Variants of a minibinder against Q9YDZ1

The target is the protein with UniProt accession Q9YDZ1.

Target sequence: MVQGLPGEFEDYLYRVIASLYRYAERLVVVDYPSSPTRRSIDLIVSLPGSRVVLIKAIYDASLISKKEVEELSAVANSLGVSAVIIAERMGREDLLTGVVYDRYGVNMVNLETFENFVSGREEVYVTRYKDIYTVSISSEKLREKRLEKGLSLGHLAYMLKTSRKSIYEYERGVMSPSVEKAEKLVDILGEEILEPIDILTSPRKPVSKRDFDKPEEALVGEKLLELGFKVSHAKRTVVDLVAGRSGEEGVGSRIMIVVKRSREGRERMMSRIMKGVKMGSILSSSLYAVVNREEKSLIKDIDYTKTIVKDVREFINDVSRGRVEENEE

Starting minibinder, 95 residues: SPEELEEAIERITEASRIVFRALEREEQGRLEEAMEKYREAVRILEEVLKELEKVLPRIDSEEEREYVENVIEFLREFIEKYLEFVEHLEKQRGE

Co-folded model of the target and the binder:
Amino acid sequence: MVQGLPGEFEDYLYRVIASLYRYAERLVVVDYPSSPTRRSIDLIVSLPGSRVVLIKAIYDASLISKKEVEELSAVANSLGVSAVIIAERMGREDLLTGVVYDRYGVNMVNLETFENFVSGREEVYVTRYKDIYTVSISSEKLREKRLEKGLSLGHLAYMLKTSRKSIYEYERGVMSPSVEKAEKLVDILGEEILEPIDILTSPRKPVSKRDFDKPEEALVGEKLLELGFKVSHAKRTVVDLVAGRSGEEGVGSRIMIVVKRSREGRERMMSRIMKGVKMGSILSSSLYAVVNREEKSLIKDIDYTKTIVKDVREFINDVSRGRVEENEE
Amino acid sequence: SPEELEEAIERITEASRIVFRALEREEQGRLEEAMEKYREAVRILEEVLKELEKVLPRIDSEEEREYVENVIEFLREFIEKYLEFVEHLEKQRGE
Repeated sequence: MVQGLPGEFEDYLYRVIASLYRYAERLVVVDYPSSPTRRSIDLIVSLPGSRVVLIKAIYDASLISKKEVEELSAVANSLGVSAVIIAERMGREDLLTGVVYDRYGVNMVNLETFENFVSGREEVYVTRYKDIYTVSISSEKLREKRLEKGLSLGHLAYMLKTSRKSIYEYERGVMSPSVEKAEKLVDILGEEILEPIDILTSPRKPVSKRDFDKPEEALVGEKLLELGFKVSHAKRTVVDLVAGRSGEEGVGSRIMIVVKRSREGRERMMSRIMKGVKMGSILSSSLYAVVNREEKSLIKDIDYTKTIVKDVREFINDVSRGRVEENEE
Repeated sequence: SPEELEEAIERITEASRIVFRALEREEQGRLEEAMEKYREAVRILEEVLKELEKVLPRIDSEEEREYVENVIEFLREFIEKYLEFVEHLEKQRGE
């Protein structure tokens, strides 16, 4: 089944695309870098309700490292969008339908679970973290229903064959019951205590050390941080830098940047620009290309209505004057 | 140490702010002021580079050592780039 060849990875990616095409308003494939195990993002989808989701799609999630997943998480966090990993297994373990797994702080589900969730056919209630399967419950509803039934913490604990402390912790939201305990709770108190998991929440940005790239990229990123953007530097996707400002309905609050590297040929730069334009379009953002003044002529054949070309000095001056989101090229 | 690395990051950020001022001066045609600002940023980065080179041998963790080595390499690139900016401005002034 899995052979580690690009064709095998593409087969699974195509299965995911075919499934999601039915539910997505838009779908963009991110196929850079070419190696599936070195990419942080494989797909971007726009779902009904203006929900944008960054997706890593890989059959066996053990083949993607912490670095790729942390970049996915950081990029999603900076852009104010959701992230999810779609996989069928983790090493020797098959992912169960209806279960949310965690991979370095990002939600991971199998394809059937994702389909059921986005289609509205099934809610998701179960989380697996390490070796424990737990059920998401509403602390408020749990307490409310217990009191309606006239049950003390101790009486409910006896019925579940657990401690009074455990029931107390469930009601405080500090702990979630096992599947077995949750089934008993539902039998006693009703299904109203169950709380669906939103698998498409925006991930937390991982705690990581400052990443320093080329001076041009670093300067661009630092200026955007000064201006109040959340910024992530990326090494495992099409763009080098993403920035987002989570203001009140701020239009054009997302910026995608490709920075030309000194040894990068024209063809490779143009390819990244073209792919970055597609990525930016689904995020309602223009792509910026930061190049040296001398090298601007290398990218003359691009659609300037979709890509804004600046050297680092021009970019910094423009954003300092508030022109980044309004640049009309 | 974590504190030394955090201080290094803060000083690199300070150098970036100085470069922003240099760019402002350059746009205004105040080339001598811009060059002095770039040189000031370089001095800060050179100080940070020396401090990190002293810290590097004392780091036990392979992961932390690799991170510090990467920061040192990027500091050298920053210094080189900013000095190239100065050289460019010197040529502009002489022409």

All structures and outcomes here are computed predictions, and none has been tested experimentally.

1. The first candidate, p.Phe85Asp, replaces a ring on binder helix 3 that only grazes target Arg313. If it goes ahead, the starting design is predicted to remain the far better binder, so that stays the working design. The mutant cannot be docked reliably, and so slight a contact does not explain so large a loss.

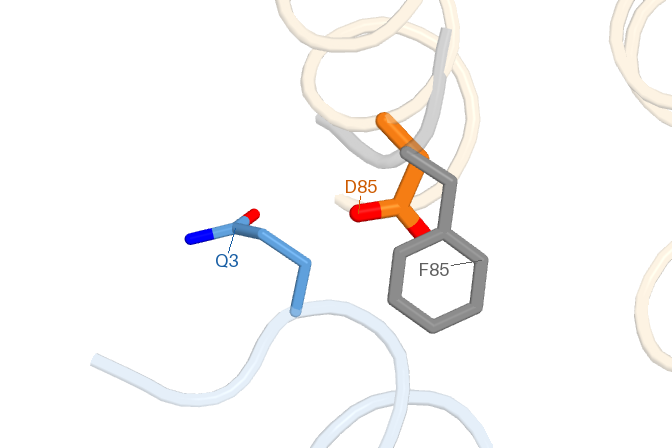
The p.Phe85Asp site with target Gln3, old binder overlaid on the new pose; the old side chain is gray, the new one orange and the target blue. Only one of the repeated predictions is pictured each time, with dashes for its possible hydrogen bonds; a bond that most other predictions lack is treated as absent in the text.

2. In p.Tyr67Glu, helix 3 gives up a tyrosine that rests against target Lys209 and hydrogen bonds to the Arg210 backbone. Swapping it in is expected to leave a far weaker binder, and it is dropped. No dependable pose emerges. Glutamate might seem suited to these basic neighbours, but probably cannot reproduce the ring's packing or the hydroxyl's hydrogen bond.

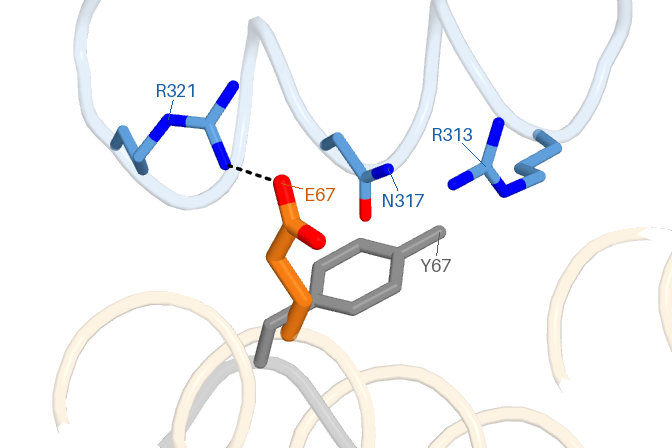
The p.Tyr67Glu site, old binder overlaid on the new pose, with target Arg313, Asn317 and Arg321.

3. On helix 1, p.Phe20Ile changes a residue lying against target Glu222, Lys223, Glu226 and Ile316. The predicted outcome is a large gain of affinity, and this becomes the working design. Isoleucine keeps the Glu222 and Lys223 contacts, and binder Arg17 gains a salt bridge to Glu222, although some contacts with the target's Lys209–Phe212 loop lapse. The smaller side chain may let the helices sit together more comfortably.

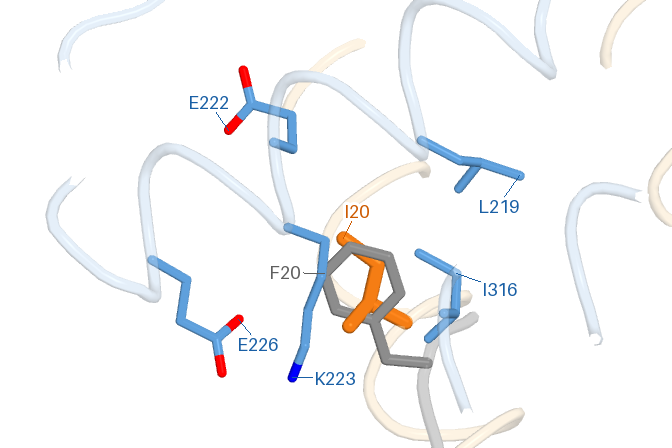
The p.Phe20Ile site with target Leu219, Glu222, Lys223, Glu226 and Ile316.

4. Next is p.Glu24Gln + p.Phe78Leu. Glu24, on helix 1, forms a salt bridge with target Lys223 while sitting near the like-charged Glu226; Phe78, on helix 3, covers target Phe212, Lys214, Pro215 and Ala218. With both mutations installed, the binder is predicted to be far inferior, and neither is kept. There is no reliable pose to inspect, and losing the salt bridge, the ring or both could be responsible.

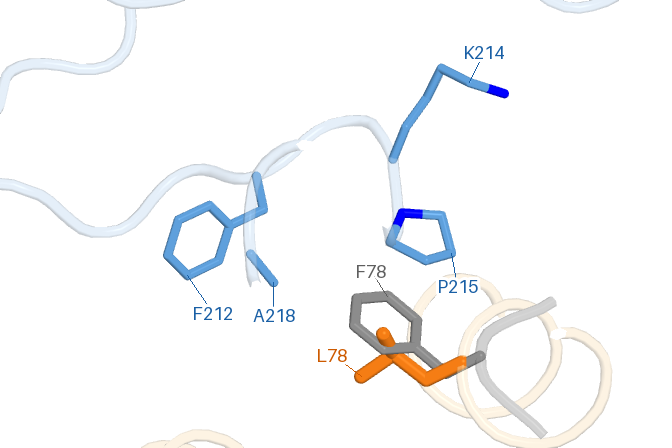
The p.Phe78Leu site with target Phe212, Lys214, Pro215 and Ala218.

5. The candidate p.Phe78Val + p.Phe85Asp removes that same ring along with Phe85, which now touches target Leu219. As a variant of the working design, it is computed to bind about equally well and is not adopted. Val78 reaches only target Pro215 and Asp85 makes no lasting contact, but binder Ile9 and Thr13 regain target Phe212 and Arg210, perhaps compensating. The cost of Asp85 apparently depends on the surrounding sequence.

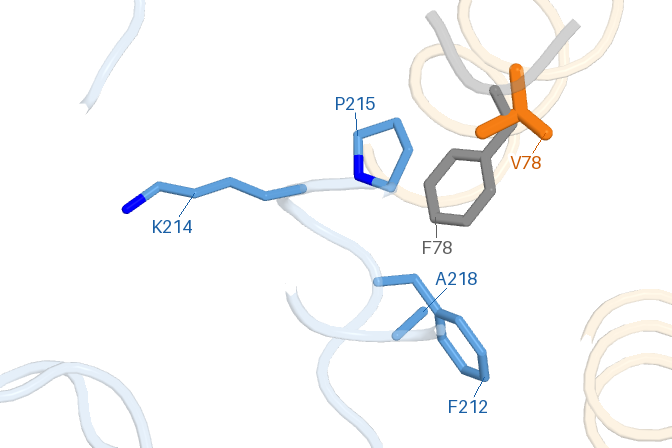
The p.Phe78Val site with target Phe212, Lys214, Pro215 and Ala218.

6. In p.Phe78Ser + p.His88Asp, the Phe78 ring goes together with a helix 3 histidine that leans on target Arg313. Introduced into this binder, the pair improves predicted binding and is carried forward. Ser78 touches target Pro215, Asp88 has no steady partner, and binder Glu63 gains a salt bridge to target Lys67. Binder Phe74 spreads onto target Pro215 and Ala218, suggesting that a small residue at 78 lets it take over this surface, though neither mutation is tested alone.

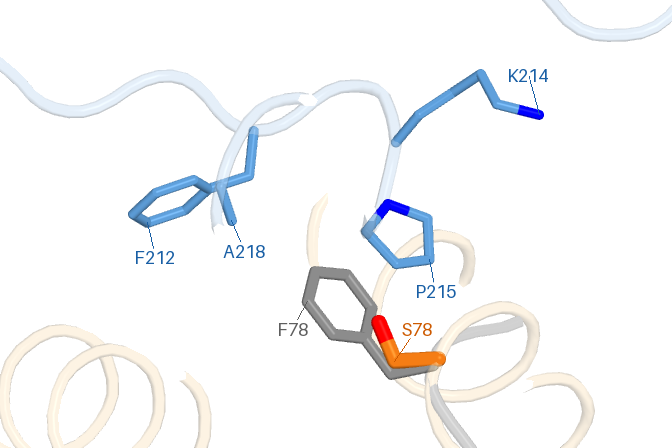
The p.Phe78Ser site with target Phe212, Lys214, Pro215 and Ala218.

7. On helix 1, p.Glu26Gln + p.Glu27His replaces two acids. Glu26 pairs with target Arg313, while Glu27 pairs with target Arg321 and hydrogen bonds to Asn317. If this goes ahead, the working design is expected to be much the better binder, so it stands. The mutant finds no convincing pose, plausibly because largely neutral side chains cannot sustain the salt bridges.

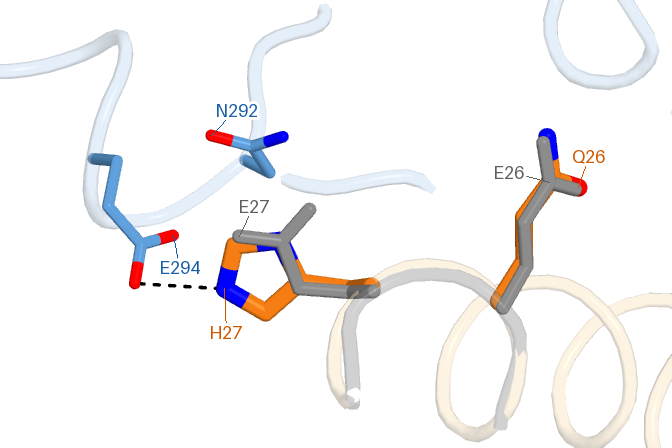
The p.Glu26Gln + p.Glu27His sites, old binder overlaid on the new pose, with target Asn292 and Glu294.

8. Back on helix 3 comes p.Lys81Phe + p.Phe85Tyr. Lys81 lies along target Pro215 and forms a salt bridge with Glu216, and Phe85 now rests on target Arg313. Swapping in the pair leaves predicted binding about the same, and it is set aside. Both new rings keep their predecessors' packing partners, which suggests the Lys81 charge is dispensable.

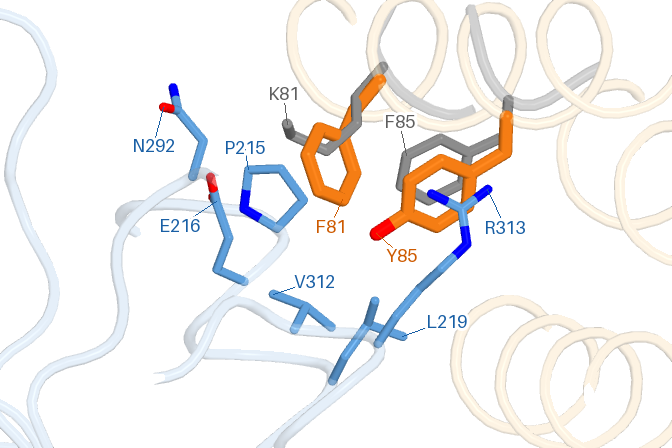
The p.Lys81Phe + p.Phe85Tyr sites with target residues including Pro215, Glu216 and Arg313.

9. The candidate p.Leu23Phe + p.Lys81Leu + p.Asp88Glu spans both helices. Leu23 touches target Arg313 and Ile316, Lys81 meets target Pro215 and Glu216, and Asp88 is unengaged. The prediction is a gain of affinity, and all three enter the working design. Phe23 adds target Leu219, Leu81 keeps the packing without the salt bridge, and the longer Glu88 pairs with target Arg313. Wider hydrophobic cover and the new ion pair may both help, but their shares cannot be separated.

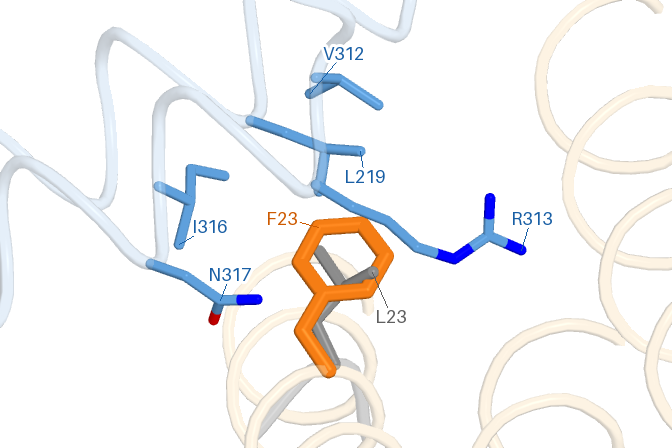
The p.Leu23Phe site with target Leu219, Val312, Arg313, Ile316 and Asn317.

10. The mutation p.Ser16Ile enlarges a helix 1 serine that touches target Glu222. With it installed, the binder is modelled as roughly equivalent, and serine stays. Ile16 adds target Ala218 and Leu219, but binder Phe23 loses Leu219 and Arg313, so the packing may simply be redistributed.

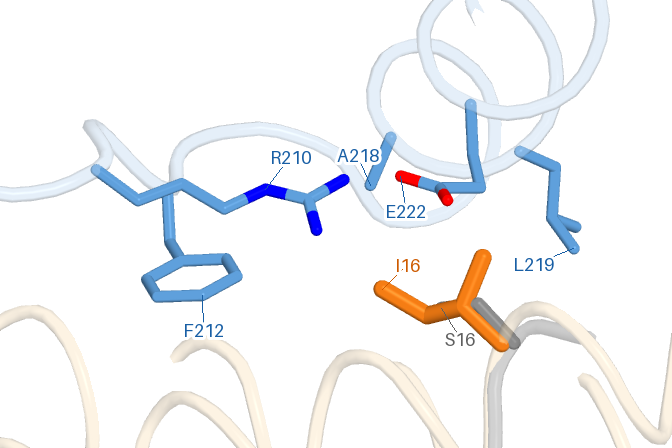
The p.Ser16Ile site with target Arg210, Phe212, Ala218, Leu219 and Glu222.

11. With p.Ser16Gln, the same serine beside target Glu222 becomes a longer polar residue. This variant is predicted to be about as effective as the working design and is not retained. Gln16 exchanges that contact for target Leu219 and a hydrogen bond to Arg210, seemingly an even trade.

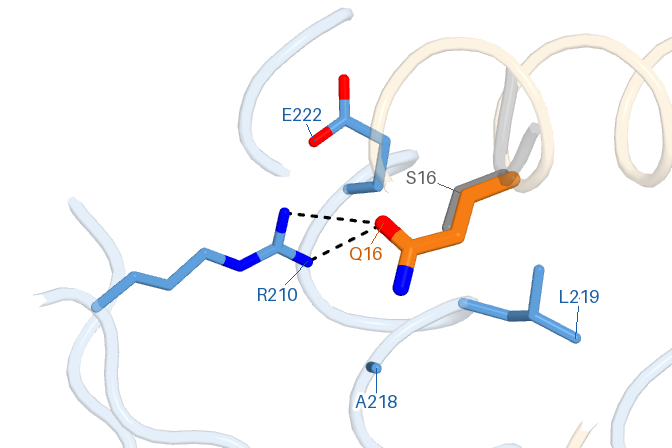
The p.Ser16Gln site with target Arg210, Ala218, Leu219 and Glu222.

12. In p.Ser16Trp, an indole takes the serine's place against target Glu222. When introduced, it has essentially no effect on computed binding, and the working design is unchanged. Trp16 spans target Arg210, Phe212, Ala218, Leu219 and Glu222, while binder Thr13 loses its hydrogen bond to Arg210 and binder Tyr67 leaves target Lys209. There is room for bulk, but its gains may be offset nearby.

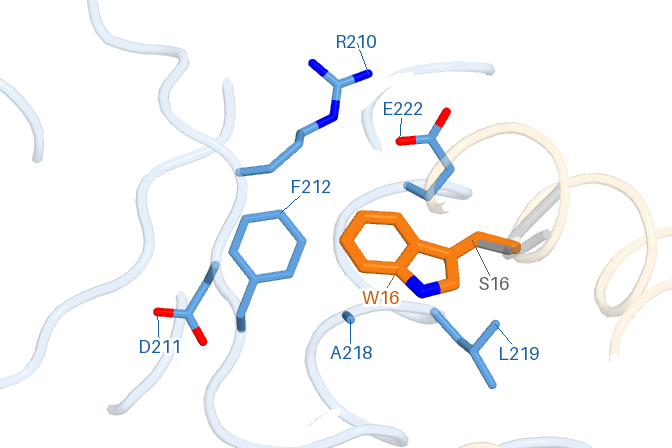
The p.Ser16Trp site with target Arg210, Asp211, Phe212, Ala218, Leu219 and Glu222.

13. The pair p.Ile9Tyr + p.Arg21Lys also falls on helix 1. Ile9 sits against target Phe212, and Arg21 forms a salt bridge with target Glu226 near the like-charged Lys223. If it goes ahead, the working design is predicted to remain the better binder, so both are dropped. The pose shifts: Tyr9 touches target Arg210 and Phe212, Lys21 has no stable partner, and binder Tyr67 and Phe74 lose contacts with the target loop. Either crowding by tyrosine or the lost salt bridge could be the cause.

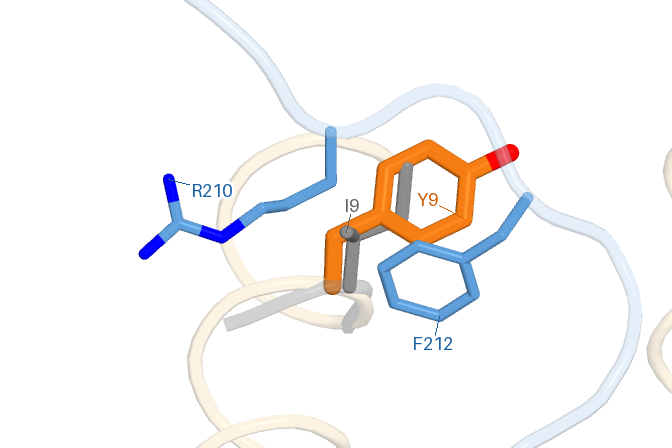
The p.Ile9Tyr site, old binder overlaid on the new pose, with target Arg210 and Phe212.

14. The mutation p.Ile9Val trims one carbon from the side chain facing target Phe212. Swapping it in is expected to leave an about equally good binder, and isoleucine stays. Valine still reaches Phe212, which seems sufficient, although binder Thr13 loses its hydrogen bond to target Arg210.

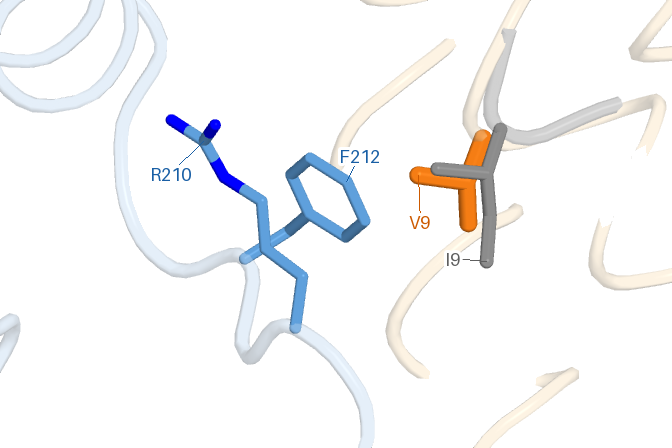
The p.Ile9Val site with target Arg210 and Phe212.

The best design is candidate 9, which differs from the start by p.Phe20Ile + p.Leu23Phe + p.Phe78Ser + p.Lys81Leu + p.His88Glu. It is predicted to bind far better than the start, with a confidently modelled interface.

Final sequence: SPEELEEAIERITEASRIVIRAFEREEQGRLEEAMEKYREAVRILEEVLKELEKVLPRIDSEEEREYVENVIEFLRESIELYLEFVEELEKQRGE

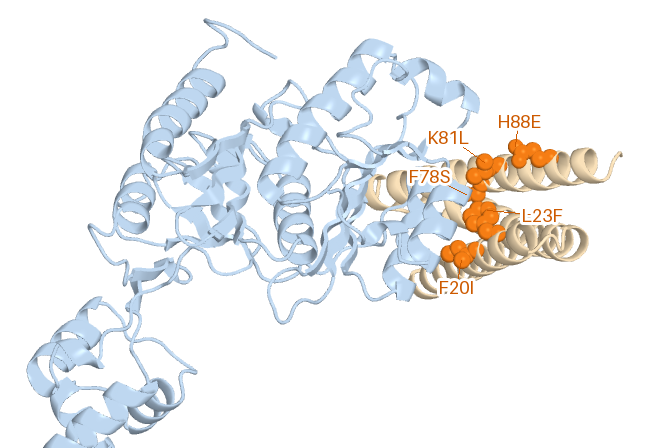
The final complex, target pale blue and binder pale orange, with side chains that differ from the start as orange spheres.

Against this target, the predictions favor hydrophobic packing flanked by complementary charges. On binder helix 1, they prefer isoleucine to phenylalanine at 20, the clearest single gain, with Phe23 nearby covering target Leu219 and Ile316. Aliphatic residues at 9 and 12 meet target Phe212. On helix 3, Tyr67 and Phe74 hold the target loop, while a small residue at 78 and leucine at 81 suit target Pro215. Glutamates at binder 26, 27 and 88 face target Arg313 and Arg321, and binder Arg17 and Arg21 pair with target Glu222 and Glu226.

The predictions argue against an acid at binder 67 and against neutralizing 26 and 27 together. They also disfavor p.Glu24Gln + p.Phe78Leu and p.Ile9Tyr + p.Arg21Lys as pairs, and Asp85 is a risk that depends on context. Enlarging binder Ser16 adds contacts without adding predicted affinity.